# Side-chain replacements in a minibinder against hydrolase TatD

The site on hydrolase TatD posed a mixed chemical problem. Much of it was loop, where glycine, alanine and proline offered exposed backbone and small nonpolar surfaces, while lysines and arginines lay close by. A binder had to cover the nonpolar patches while accommodating polar backbone and positive charge.

Target sequence: MSSYQGPVTDDHFHLRRDGRCIAAAEDFARAGGTDLVLVHCPDFAAPPTDEAGHHAAYADTIAMAEEVRASVGLGVRVVLGPHPAAFAHQFEAWSVDGEAGRARAVEAYTSSIDAAVAFIDEGKAHAVGEVGRPHWPVSEDIWDLSNELLAWTMRRAGREGFSLQLHVEGEQASTYPELADMADREGCPRDRIVRHYAPPDVSASATHGLIPSVLCGKGALPVLLETMADARQGFMLETDHMDDPARPGAVLGPKTVPKRTRQLSEAGVDDEVLYRAHLDLPERLYGPSVRA

Starting 89-residue minibinder: MAYKDLDELYEEVMRALREEMGDHPNLPRIEALLRRAFAAIRAEAEARGRSRAYAVYRFPQDGGRKIEIYLGDGSFYRFFLDELDDDDD

Co-folded model of the target and the binder:
Amino acid sequence: MSSYQGPVTDDHFHLRRDGRCIAAAEDFARAGGTDLVLVHCPDFAAPPTDEAGHHAAYADTIAMAEEVRASVGLGVRVVLGPHPAAFAHQFEAWSVDGEAGRARAVEAYTSSIDAAVAFIDEGKAHAVGEVGRPHWPVSEDIWDLSNELLAWTMRRAGREGFSLQLHVEGEQASTYPELADMADREGCPRDRIVRHYAPPDVSASATHGLIPSVLCGKGALPVLLETMADARQGFMLETDHMDDPARPGAVLGPKTVPKRTRQLSEAGVDDEVLYRAHLDLPERLYGPSVRA
Amino acid sequence: MAYKDLDELYEEVMRALREEMGDHPNLPRIEALLRRAFAAIRAEAEARGRSRAYAVYRFPQDGGRKIEIYLGDGSFYRFFLDELDDDDD
Repeated sequence: MSSYQGPVTDDHFHLRRDGRCIAAAEDFARAGGTDLVLVHCPDFAAPPTDEAGHHAAYADTIAMAEEVRASVGLGVRVVLGPHPAAFAHQFEAWSVDGEAGRARAVEAYTSSIDAAVAFIDEGKAHAVGEVGRPHWPVSEDIWDLSNELLAWTMRRAGREGFSLQLHVEGEQASTYPELADMADREGCPRDRIVRHYAPPDVSASATHGLIPSVLCGKGALPVLLETMADARQGFMLETDHMDDPARPGAVLGPKTVPKRTRQLSEAGVDDEVLYRAHLDLPERLYGPSVRA
Repeated sequence: MAYKDLDELYEEVMRALREEMGDHPNLPRIEALLRRAFAAIRAEAEARGRSRAYAVYRFPQDGGRKIEIYLGDGSFYRFFLDELDDDDD
């Protein structure tokens, strides 16, 4: 039984300055983690409404990534974009203004993508996300516009060559095939699209060519082990670490991905599979590891 | 799937938890966490002028057993039922 000695990447990790912040990243590193994908978490109470506001919020996330690289010595990639929850709340709030409110919501969304892409062009960010559609019940208008904007974002990703991290509903058999069909219609390669918070069935028949970023709780391992041999497009591992001290719960911590990686190795998973999940796929999607 | 009054949702969630876990030794710990979470949910709901929430149950599903409780703004509280006894310091 071989021991995996390669990189260990958590593909979806949030940090908060009012949470554990650097200490959470230190726990990840101490457990054997080497790379984080730091995903922008918007201010849901007061999301920005124009490109300058988006730029400032994204610059702060980039600054946190720089602090982690310098202080902890981790590789950190940065993902920026208009979270569908922030969009849904803005559109709902402005919907009382009819078509003018809709136009305002679209402009806030598209200016967010413009700001994110500007940082990608500068080499300071590495993918667009979280983008997608609500994972909770919303009105038909919010659902339809969310999907319209997701399709627009996919079209842009296909033209401009950036990767996407998706925030979508969890428990529907139609989710992967619908997203794959959308990607095809918009000209976005399926294998540039990452499903965040993905279920552990990583088989090609389940994923339809999208890349699952598996939420790797302990209960995920049996299904992941059963399906990884048929993971034609591969898979990645994540925690969706939220670093929010105001929300009591039982959550996946910063040590989880390193721990699950060791568990998979001890269960006999080939090093090549783990190198693909932790090194090859992140490099293909986001570019090389970014260190201080 | 429908938002519910917070007291009604609490009773539903606790019933679902107890049914799923049975006599599992971690049940008292998760019950205590859910009680604390619902105190936080009620405080947040009052501060934001909301009175309803929504739960998602994933038993036995992808990613292990979990409960997610949503306030209707996309933010949520999460409970991975199988992770508590696997938490080492």

All structures and binding outcomes here came from computation, and none was measured. In each round, a script made replacements in the baseline, the best binder up to that point.

## Round 1: D62S/E83G/D86K

Binder D62 lay against target P199 and P200. E83 and D86 both touched target K218 and formed salt bridges to R260, with D86 also bridging to K259. With D62S/E83G/D86K, the binder's predicted hold loosened. S62 and G83 only grazed the target, and K86 made no lasting contact. Losing acids beside a basic patch probably contributed, although no replacement was tested alone.

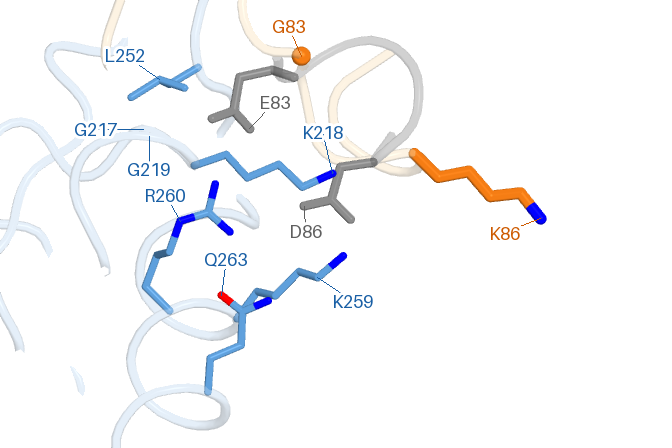
E83G and D86K near target K218, K259 and R260, with old side chains gray, new ones orange and target residues blue. These views use one predicted model apiece and draw its polar contacts as dashes; only those that persist from model to model count as bonds in the text.

## Round 2: D73L/F80A/L84Y

Binder D73 had a backbone hydrogen bond with target H89, F80 packed against target L215, V251 and L252, and L84 brushed target A250. The D73L/F80A/L84Y variant seemed, in the model, to bind far less strongly than the baseline. It could not be placed reliably. Stripping F80 of its ring was one plausible cause among the three changes.

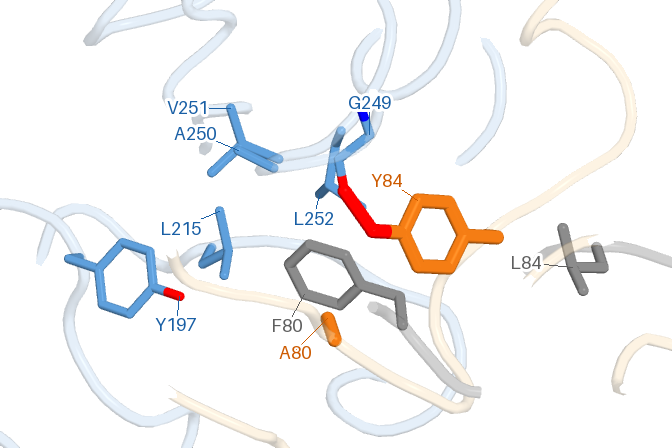
F80A and L84Y near target L215, A250, V251 and L252.

## Round 3: Y77D

Binder Y77, on the third strand, rested on target R247 and P248. For Y77D, binding was expected to be weaker than the baseline's. The aspartate formed a salt bridge with R247 but no longer reached P248, suggesting that a charge pair could not compensate for a broad aromatic surface.

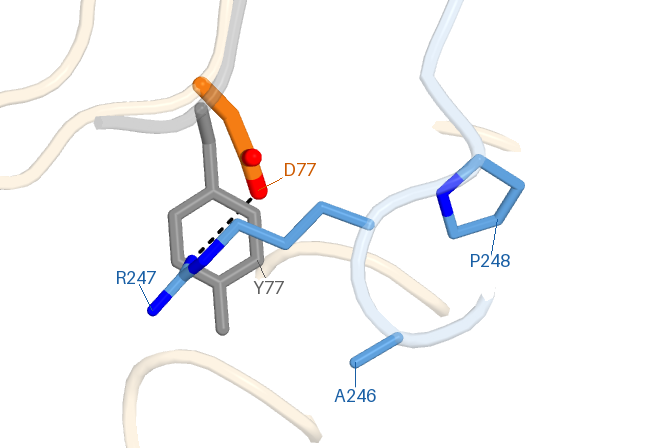
Y77D beside target A246, R247 and P248.

## Round 4: E68R/D73A/F80L

Binder E68 hydrogen-bonded to target Y197, D73 contacted target H89, and F80 covered the nonpolar patch around target L252. With E68R/D73A/F80L, the computed hold loosened greatly. No dependable binding arrangement emerged, so the effects of reversing a charge, removing another and shrinking F80 could not be separated.

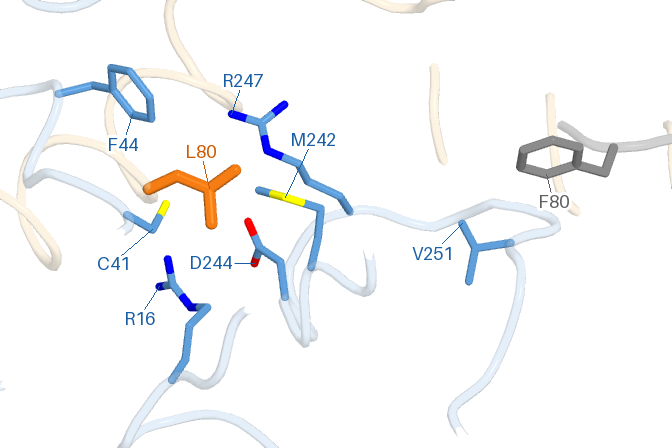
F80L, with the variant laid onto the earlier design's pose, near target M242, D244, R247 and V251.

## Round 5: A40N

Binder A40, in the second helix, touched target P248. The A40N variant appeared to bind about as strongly as the baseline in the prediction, and was not kept. N40 hydrogen-bonded to the backbone of target A246, perhaps an even trade for the small nonpolar contact.

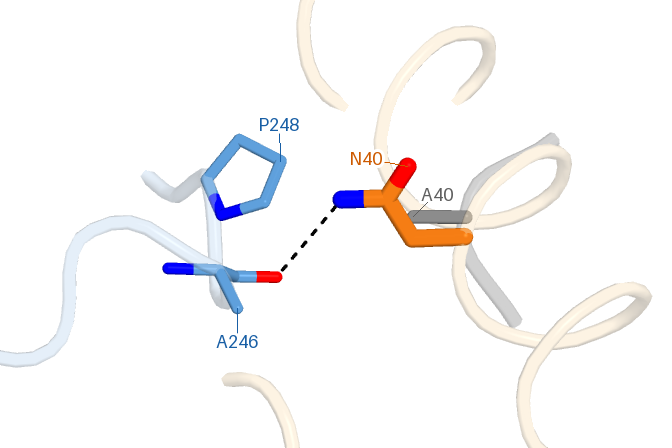
A40N beside target A246 and P248.

## Round 6: D85S

Binder D85, in the third helix, only skimmed target K218. For D85S, expected binding was on par with the baseline's, which stayed in place. The serine hydrogen-bonded to K218, while binder contacts with target P248 and H89 lapsed. A charge at this position was apparently dispensable.

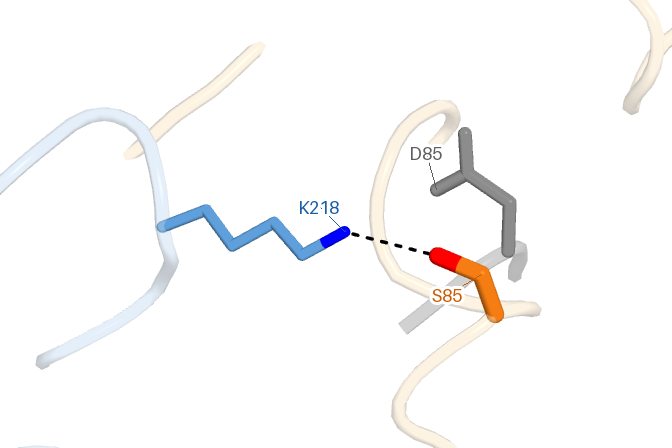
D85S beside target K218.

## Round 7: F80I/E83W/L84M

Binder F80 lay on target L215, V251 and L252, and L84 brushed target A250. E83 bound the backbone of target K218 and paired with R260. With F80I/E83W/L84M, the modelled hold loosened sharply, and the binder's placement became uncertain. Exchanging an acid for bulky tryptophan may have disrupted the polar contacts, but the loss of F80 could equally have been responsible.

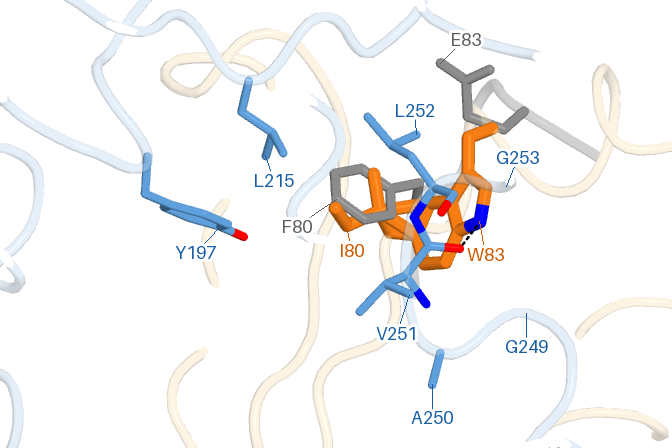
E83W and F80I near target Y197, L215, V251 and L252.

## Round 8: G63E/S75T/Y77G

Binder G63 lightly touched target residues including P200 and G219, S75 hydrogen-bonded to target R247, and Y77 covered R247 and P248. The G63E/S75T/Y77G variant was predicted to bind less strongly than the baseline. The binder shifted, E63 sat near the like-charged target E171, and T75 and G77 scarcely reached R247. Repulsion and lost packing were both plausible causes.

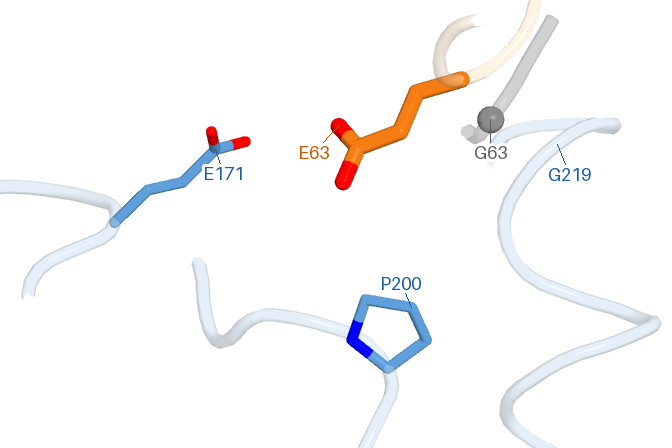
G63E near target E171, P200 and G219, with the old binder laid onto the new pose.

## Round 9: P60R/Y77W/D87L

Binder P60 and D87 had no persistent target contacts, whereas Y77 lay on target R247 and P248. For P60R/Y77W/D87L, binding was expected to be stronger, and this variant became the baseline. W77 packed against target R247 and A250, while R60 and L87 made no stable contact. Elsewhere, binder L33 reached target G249 and D62 reached target V223. The larger ring was a likely contributor, though this round did not isolate it.

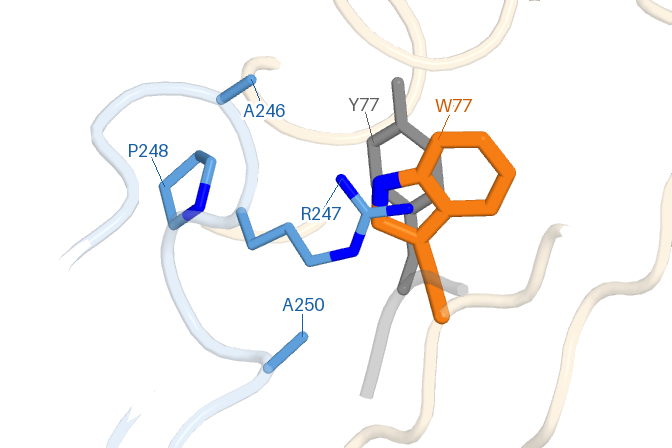
Y77W beside target A246, R247, P248 and A250.

## Round 10: D73N

Binder D73, in a loop, made a backbone hydrogen bond with target H89. With D73N, the predicted hold loosened markedly. Asparagine preserved that bond, and binder R58 lost touch with target E171. The contacts did not explain so large an effect from exchanging an acid for its neutral amide.

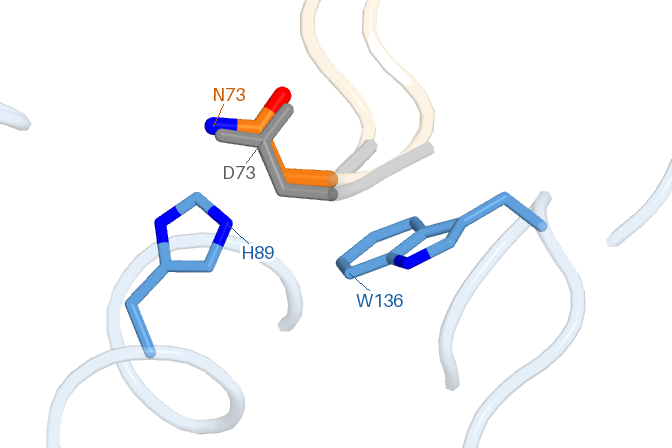
D73N near target H89 and W136.

## Round 11: E83D

Binder E83 packed against target G217, K218 and L252, hydrogen-bonded to the K218 backbone and formed a salt bridge with R260. The E83D variant seemed to bind more strongly in the model, and was adopted as the baseline. D83 retained all these interactions. Binder W77 gained a hydrogen bond to the backbone of target A246 and L84 reached target G249, although F80 left target V251 and D85 lost a salt bridge to K218. The shorter acid may have let the binder sit closer while keeping its charge pair.

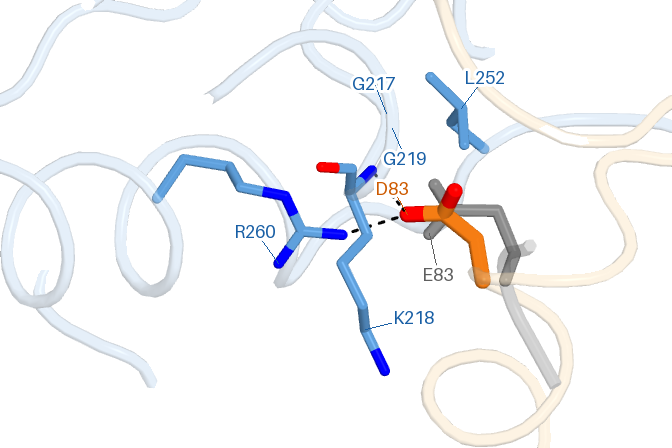
E83D among target G217, K218, L252 and R260.

## Round 12: D62N

Binder D62, in a loop, rested against target V223. For D62N, we would expect much weaker binding than the baseline's. N62 touched both V223 and target P200, but binder L84 left target G249 and D89 lost its backbone hydrogen bond with target K255. The missing charge may have mattered, though the local contacts did not show why.

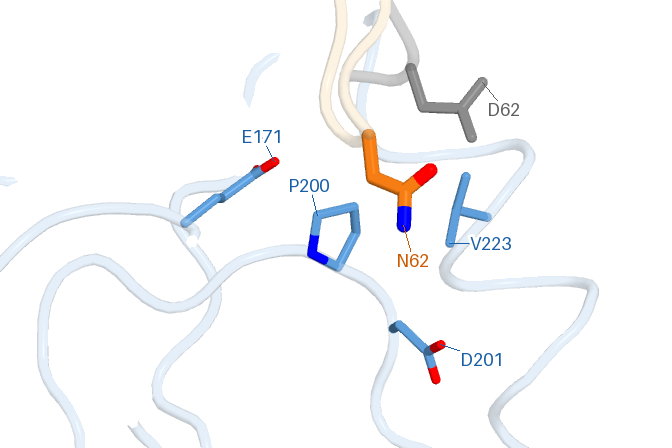
D62N near target E171, P200, D201 and V223.

## Round 13: G63A

Binder G63 grazed target G219 and A220. With G63A, the computed hold loosened greatly. The binder adopted a different pose, in which A63 had no consistent target contact. Glycine permits close approaches and backbone angles that other residues disfavor, and this loop may have needed either.

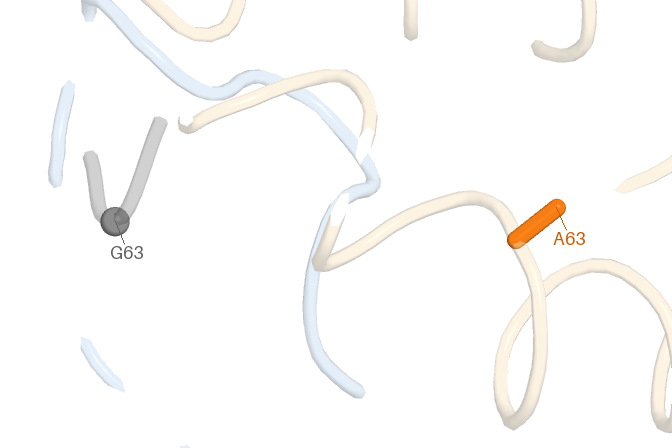
G63A, with the old binder laid onto the new pose and no target residue close enough to draw.

## Round 14: I67V

Binder I67, on the second strand, had no regular contact with the target. The I67V variant was modelled as binding less strongly than the baseline. V67 also stayed clear, but binder W77 and F79 lost target A250 and L84 lost target G249, despite gains elsewhere. The smaller side chain may have altered the internal packing that positioned these residues.

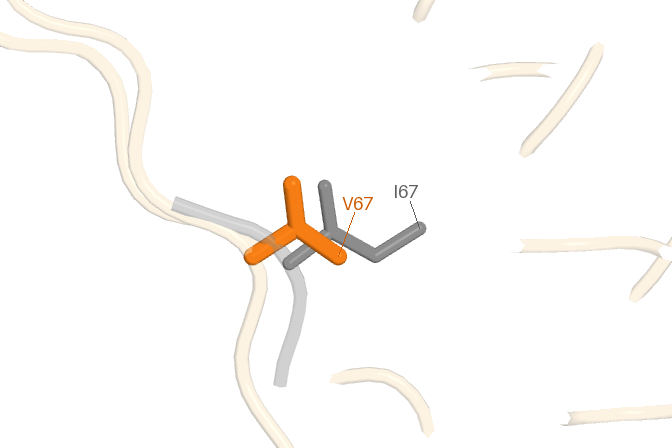
I67V, with no target residue close enough to draw.

## Round 15: L33A

Binder L33, in the second helix, packed against target P248 and G249. For L33A, expected binding was weaker than the baseline's. Alanine just reached P248, so leucine's length was probably needed to cover this loop.

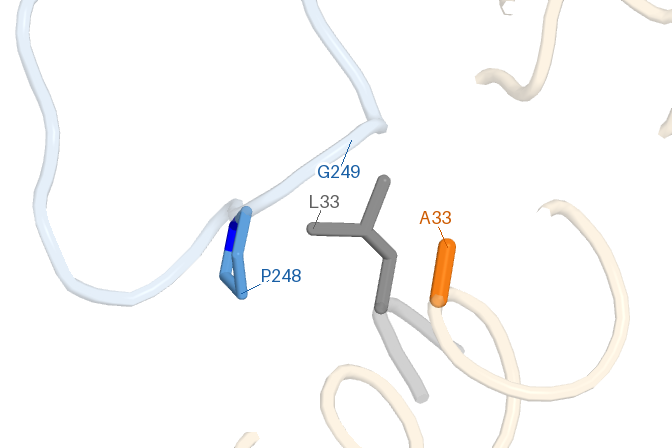
L33A beside target P248 and G249.

## Round 16: W77Y

Binder W77 lay on target R247 and A250 and hydrogen-bonded to the A246 backbone. With W77Y, the predicted hold loosened. Tyrosine kept the packing but lost the hydrogen bond, and binder R36 and A40 lost target P248 and A246, respectively. This reversal isolated a benefit of tryptophan, probably arising from its larger ring and indole NH.

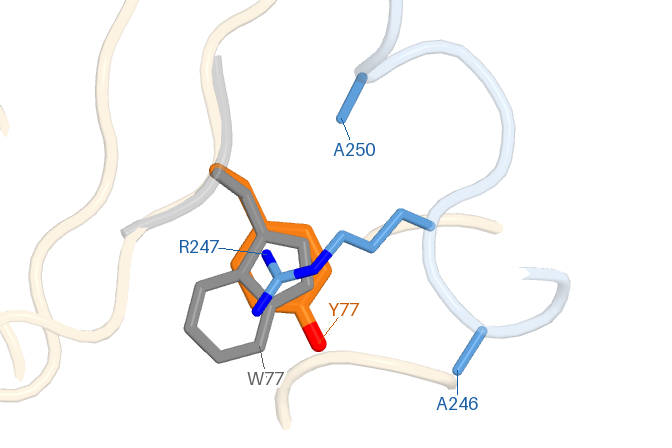
W77Y beside target A246, R247 and A250.

## The final design: P60R/Y77W/E83D/D87L

The best design came from round 11. It had a confidently modelled interface and was predicted to bind far more strongly than the starting binder.

Final sequence: MAYKDLDELYEEVMRALREEMGDHPNLPRIEALLRRAFAAIRAEAEARGRSRAYAVYRFRQDGGRKIEIYLGDGSFWRFFLDDLDDLDD

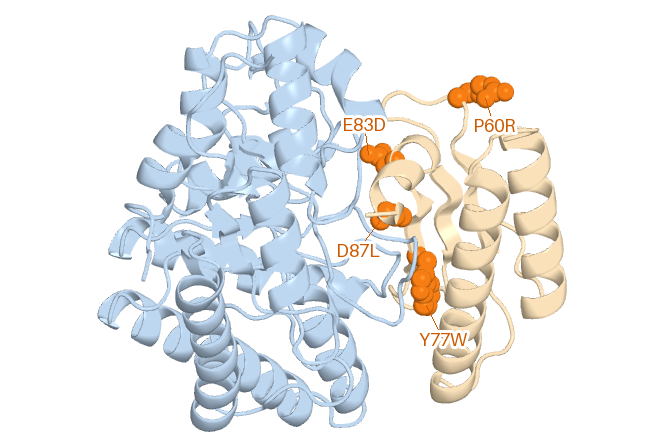
The final complex, with the target pale blue, the binder pale orange and side chains that differ from the start as orange spheres.

## What the target wanted from a binder

The predictions favored broad coverage of the target loop from A246 to A250, with tryptophan at binder position 77 and leucine at 33. They also favored an acid at 83 facing target K218 and R260, with aspartate preferred to glutamate. Binder D86 paired with target K259, and F80 covered target L215 and L252. Both looked worth retaining, although neither was replaced alone.

Away from these contacts, the predictions favored keeping binder D62, G63, I67 and D73, where even conservative replacements were costly. Positions 40 and 85 tolerated the polar residues tried, and the separate contributions of R60 and L87 remained unresolved. The changes to avoid were smaller side chains at 33, 67 or 77, neutral amides at 62 or 73, and added bulk at 63.